# A nanobody against a phage tail tip fiber protein

The target is a phage tail tip fiber protein from Pseudomonas aeruginosa.

Target sequence: MYSVKLQAHANGQEYATGFQLGFDSGTSVTTMAFQADRFLWFNSSSGQTVAPVSIVGGQMFVNNAMIQDGSITNAKIGNVIQSTALGANGEPLWKLDKAGSLTMNSATSGGFMRQTAEAVKVYDANLVLRVQIGNLDA

Starting nanobody, numbered sequentially along the chain: EVQLVESGGGLVQPGGSLRLSCAASGGTISGKSVGWFRQAPGKEREFVAAILVDYGITAYADSVKGRFTISADNSKNTAYLQMNSLKPEDTAVYYCAKQYRVGRWDWGQGTLVTVSS

Backbone model:
Amino acid sequence: MYSVKLQAHANGQEYATGFQLGFDSGTSVTTMAFQADRFLWFNSSSGQTVAPVSIVGGQMFVNNAMIQDGSITNAKIGNVIQSTALGANGEPLWKLDKAGSLTMNSATSGGFMRQTAEAVKVYDANLVLRVQIGNLDA
Amino acid sequence: EVQLVESGGGLVQPGGSLRLSCAASGGTISGKSVGWFRQAPGKEREFVAAILVDYGITAYADSVKGRFTISADNSKNTAYLQMNSLKPEDTAVYYCAKQYRVGRWDWGQGTLVTVSS
């Protein structure tokens, strides 16, 4: 293991920054670990400092990411893209499923809409179908 | 034509359990909303529980939440209502219904559930 660590304290608080290089023989995993409140990149050709990635409150933020066209292939996106927030029925407020559906769930009732290639269906909170557009036999 | 046949009704003491079955023939329950409704003497028919088959989505009336569980078995084309902790207020004729279109339902004939000492 190789590490560099700087520590400071001010007014009863401890501050630290550093990095480690290591290998865990039990798991056969190599690691580069970093401890810092901010990670900065400097663009000397423009004369401006850019902070395209930051860690704030334990979360990583990426500003203005440029993703090369075609570099995010379908395999890199999971089977489902969905909201974190949940509707009243306990399902995500919205969900796009690679199996061929889009679902939107009410935030206040148990009702929802489901869209597939066959039909758009709207259900109320008691799972009664109230609207169907498309293949009426689906 | 679709037929729904309910079974499993009967007389049970308060606190007891019953399991109702709704066997469908002449049409599938797959992908459909199937539910249970009940009607006590002198009262309007009321919603009890529903399942959207194949999607695992269920709904319950507030009066039965935590006591009743709806499920379905596609291979047997049958929906089930497990009724636990039964109360005298649960006494009613229980009807199975399958919705095949907006505003269009197939109904069973009903099975009587009586909860009394």

Every structure and binding outcome here comes from computation, not from experiment.

## The CDR2 and CDR3 contacts

Problem: Binder I57 rests on target F112 and L127, binder Q99 touches target V128 and L129, and binder W105 also meets V128. What happens when I57F, Q99Y and W105M are made together?

Solution: The mutant underperforms in silico, so the starting design remains the parent. It cannot be placed reliably on the target, and no single change can be blamed.

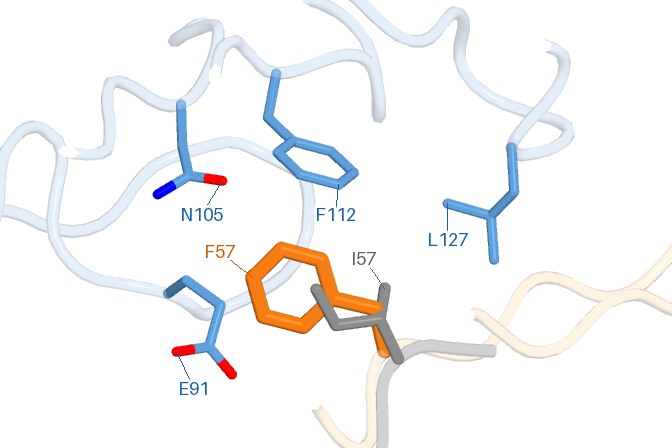
Binder change I57F near target F112 and L127, with the old side chain gray, the new one orange and target residues blue. In every panel, a dashed line is a polar contact in that particular model; some don't hold up in repeat predictions, and the text doesn't count them.

Problem: Binder Q99 also hydrogen-bonds to the backbone of target L129. What does Q99R do alone?

Solution: It is predicted to impair binding, and the binder's position becomes uncertain. A longer, positive side chain may fit poorly near target K121.

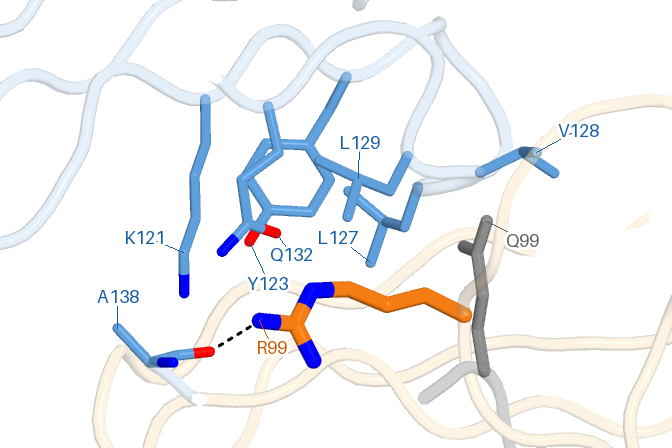
Binder change Q99R near target K121, V128 and L129.

Problem: Binder R101 forms a salt bridge with target D137. How does R101Y fare?

Solution: This mutant comes out behind in the prediction. The tyrosine finds no lasting partner, which suggests that the charge pair matters.

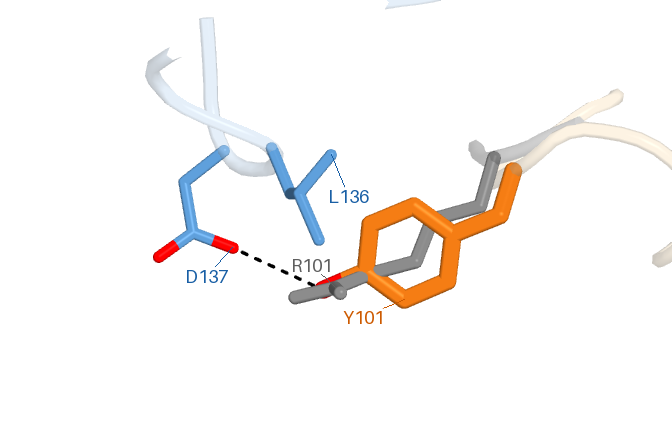
Binder change R101Y beside target L136 and D137.

Problem: Binder V102 lies against target L129, R130 and V131. What follows from V102W?

Solution: The change is expected to hurt. Tryptophan touches R130 and hydrogen-bonds to its backbone but loses L129 and V131, perhaps because the ring is too large for valine's place.

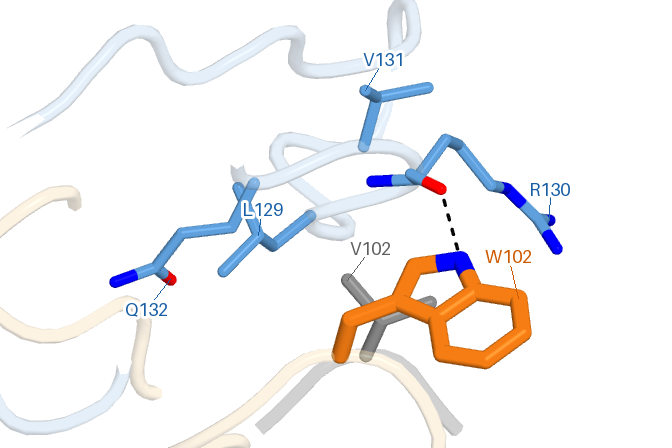
Binder change V102W beside target L129, R130 and V131.

Problem: I57V shortens the binder side chain spanning target F112 and L127. Does that matter?

Solution: The mutant is about level by the score, and the parent stays. Valine keeps only L127, so this position's contact with F112 seems dispensable.

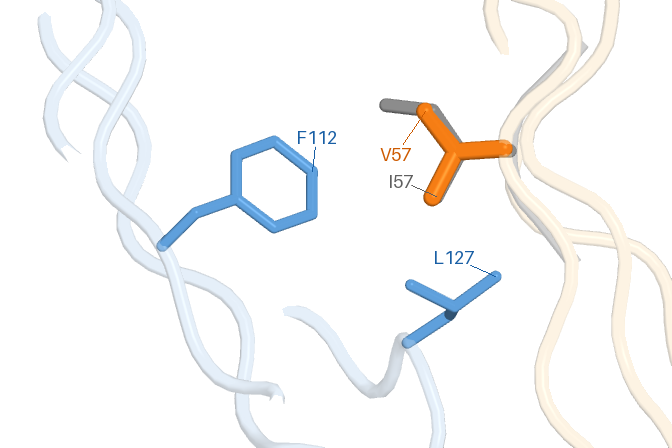
Binder change I57V with target F112 and L127.

Problem: Binder A59 sits against target N126 and L127. What is the effect of A59D?

Solution: The mutant is inferior by the score. Aspartate keeps L127 and hydrogen-bonds to N126, but binder framework residue F47 loses its contact with N126. That loss, or the cost of placing a charge beside leucine, may outweigh the new bond.

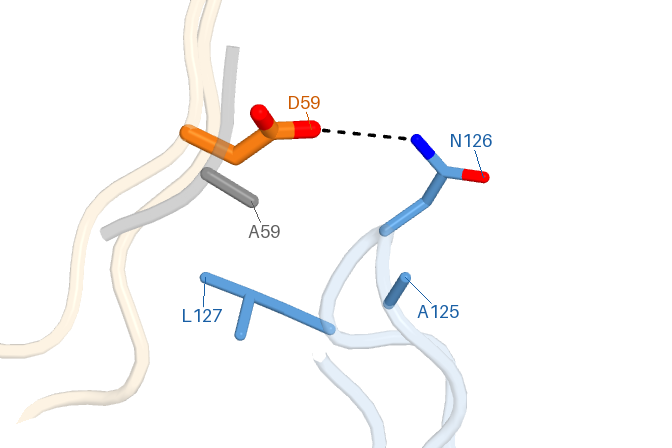
Binder change A59D beside target N126 and L127.

Problem: Q99I puts a hydrophobic residue where the binder's glutamine meets target V128 and L129. How does it compare with the parent?

Solution: It underperforms in silico, with no dependable binding geometry. Despite the hydrophobic neighbors, the site may need an unbranched side chain that can form hydrogen bonds.

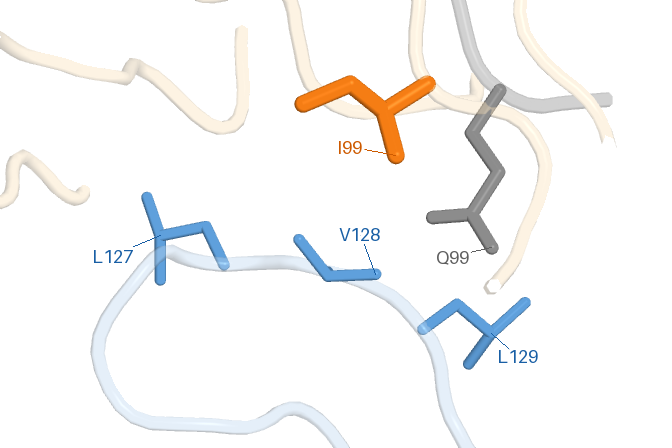
Binder change Q99I near target L127, V128 and L129.

Problem: Binder A59 contacts target N126 and L127, binder Q99 bonds to target L129, and binder Y100 grazes target L136. What do A59M, Q99V and Y100W do together?

Solution: The mutant comes out far behind in the prediction, and its contacts cannot be read reliably. Valine at 99 may share isoleucine's drawback, although the changes are not separated here.

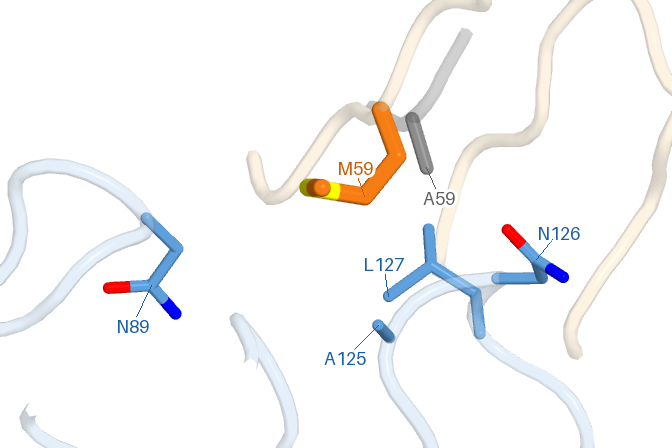
Binder change A59M near target N126 and L127.

Problem: Binder T58 only brushes target L127. What does T58V do?

Solution: Predicted binding is essentially unchanged, and the parent is kept. Valine is just as marginal a contact, so the threonine hydroxyl probably contributes little.

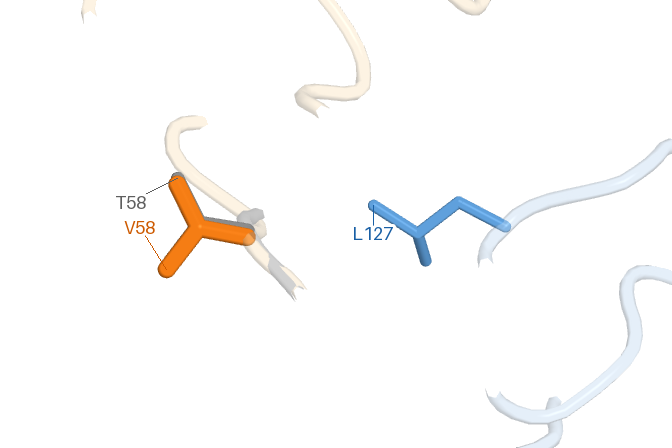
Binder change T58V beside target L127.

Problem: Binder G103, in CDR3, has no consistent contact with the target. What comes of G103E?

Solution: It is predicted to improve binding, and this mutant becomes the parent. The glutamate has no settled partner either, so its own contacts do not explain the gain. Elsewhere, binder K32 gains target L129 and a bond to the L136 backbone, and binder L52 reaches target L127. Binder I57 and Q99 lose target F112 and V128, respectively. Replacing a flexible glycine may steady the loop.

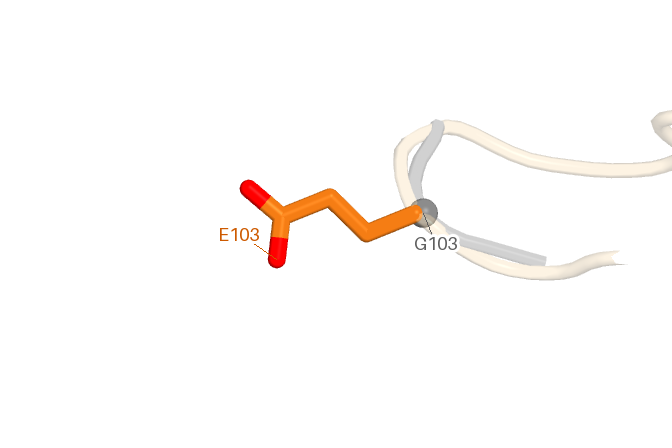
Binder change G103E, with no target residue close enough to draw.

## The CDR loops around target F112, K121 and Y123

Problem: Binder K32 lies near the like charge of target K121, touches target L129 and bonds to the target backbone at L136 and A138. Binder L52 covers target F112, Y123 and L127, while binder Q99 holds L129. How do K32Y, L52Q and Q99E fare together?

Solution: The prediction is roughly a tie, so the parent stays. Binder E99 forms a salt bridge with K121, and both it and binder Q52 hydrogen-bond to Y123. Binder Y32 touches A138 and bonds to the backbone of target D137, but the lysine's bonds are gone and binder R101 loses L136. Gains and losses may cancel.

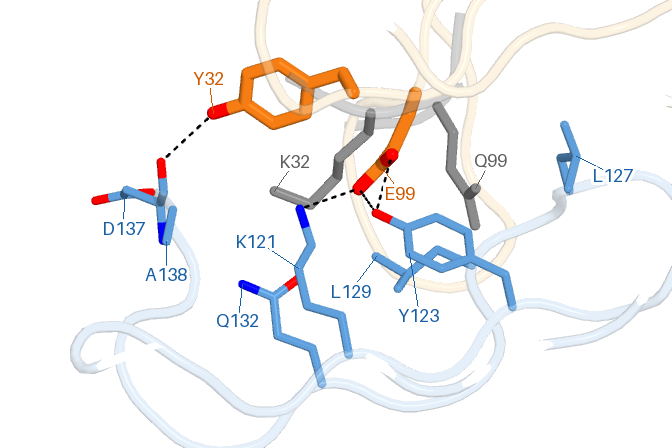
Binder changes K32Y and Q99E among target K121, Y123, D137 and A138.

Problem: Binder L52 meets target F112, Y123 and L127, binder Y55 touches and hydrogen-bonds to target R114, and binder V102 lines target L129 to V131. What results from L52F, Y55Q and V102Q?

Solution: The combination is expected to hurt badly. No trustworthy arrangement of the complex emerges. Crowding at 52 or lost hydrophobic contact at 102 could contribute, but neither is isolated.

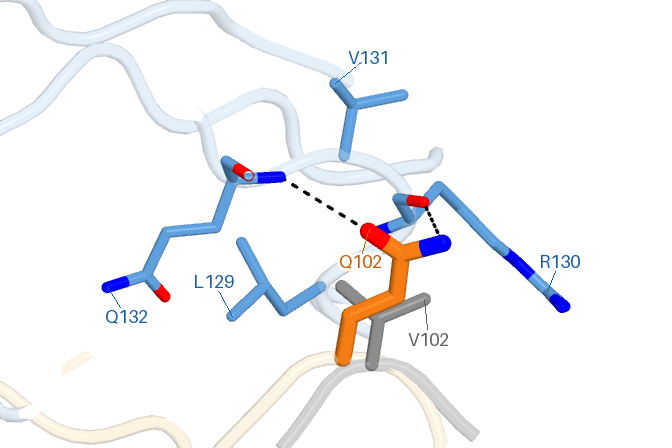
Binder change V102Q near target L129, R130 and V131.

Problem: Binder S33 hydrogen-bonds to the backbone of target L127, while binder L52 and Y55 make the contacts just described. What happens with S33A, L52Q and Y55S?

Solution: This mutant outperforms the parent in silico and replaces it. On the binder, A33 only skims target Y123 and L127, Q52 lies against target F112 and Y123, and S55 still touches target R114. The backbone of binder G31 now bonds to target K121, whose charge is no longer close to binder K32. Binder I57 trades L127 for target E91 and F112. Smaller side chains at 33 and 55 may let the loops settle differently, but the credit belongs to the set.

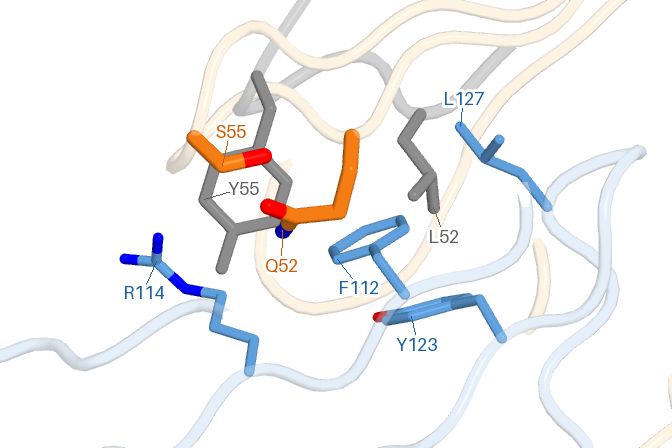
Binder changes L52Q and Y55S beside target F112, R114 and Y123.

## CDR1 and CDR3 at the target's C-terminal end

Problem: Binder K32 touches target L129 and bonds to the target backbone at L136 and A138. What does K32R do?

Solution: The change is predicted to impair binding. Arginine keeps those contacts and adds a hydrogen bond to target Q132, but sits close to positive target K121. Binder S55 also loses target R114, binder Q99 its bond to target L127, and binder R101 its packing against L136. Repulsion may be unsettling the wider interface.

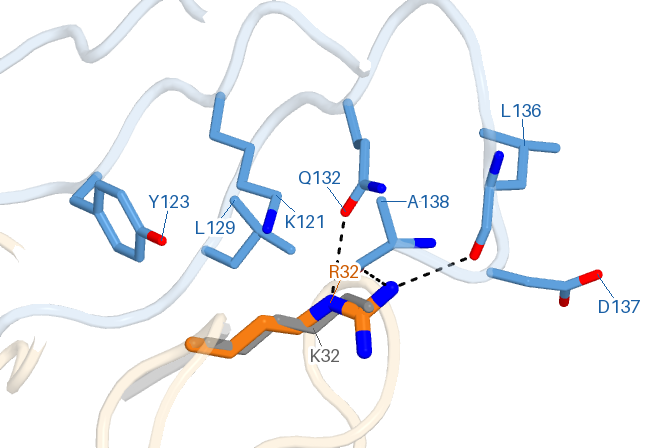
Binder change K32R among target K121, Q132, L136 and A138.

Problem: Binder Y100 makes only glancing contact with target L136. How does Y100W fare alone?

Solution: It makes little difference by the score and is not kept. Tryptophan also scarcely reaches L136, suggesting that this position is peripheral.

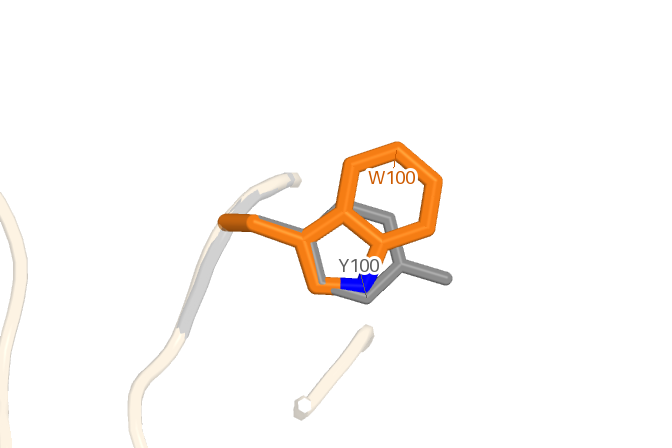
Binder change Y100W, with no target residue near enough to show.

## The whole interface

The best design carries S33A, L52Q, Y55S and G103E. It comes out far ahead of the start in the prediction, and its interface is modelled with moderate confidence.

Final sequence: EVQLVESGGGLVQPGGSLRLSCAASGGTISGKAVGWFRQAPGKEREFVAAIQVDSGITAYADSVKGRFTISADNSKNTAYLQMNSLKPEDTAVYYCAKQYRVERWDWGQGTLVTVSS

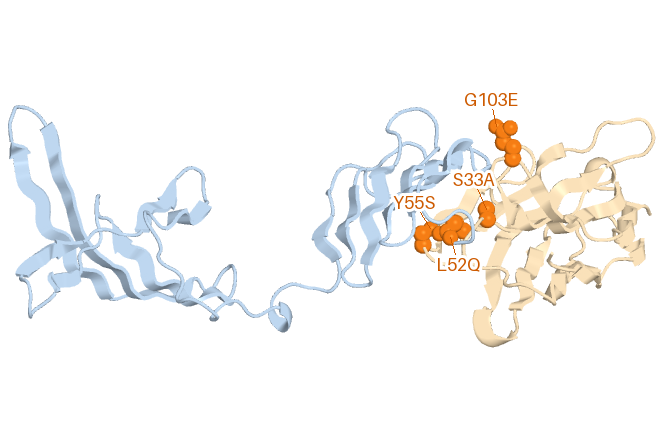
The final complex, with the target pale blue, the binder pale orange and side chains that differ from the start as orange spheres.

The predictions favor a binder that follows target N126 to V131 with hydrophobic contacts and hydrogen bonds to the backbone. On the binder, this means a small A59, a polar Q99 and a compact, hydrophobic V102, supported by F47, A50 and W105. Glutamate is favored over glycine at 103, and in the final model it forms a salt bridge with target R130 and a backbone hydrogen bond with target L129.

At target L136 to A138, the predictions prefer binder K32 for bonds to the backbone and binder R101 for its salt bridge with D137. Around target F112, R114 and Y123, they favor binder A33, Q52 and S55 as a group. Binder positions 57, 58 and 100 tolerate the conservative changes tried.

The predictions argue against arginine or isoleucine at binder position 99, aspartate at 59, tyrosine at 101, tryptophan at 102, and an arginine at 32 that brings positive charge close to target K121.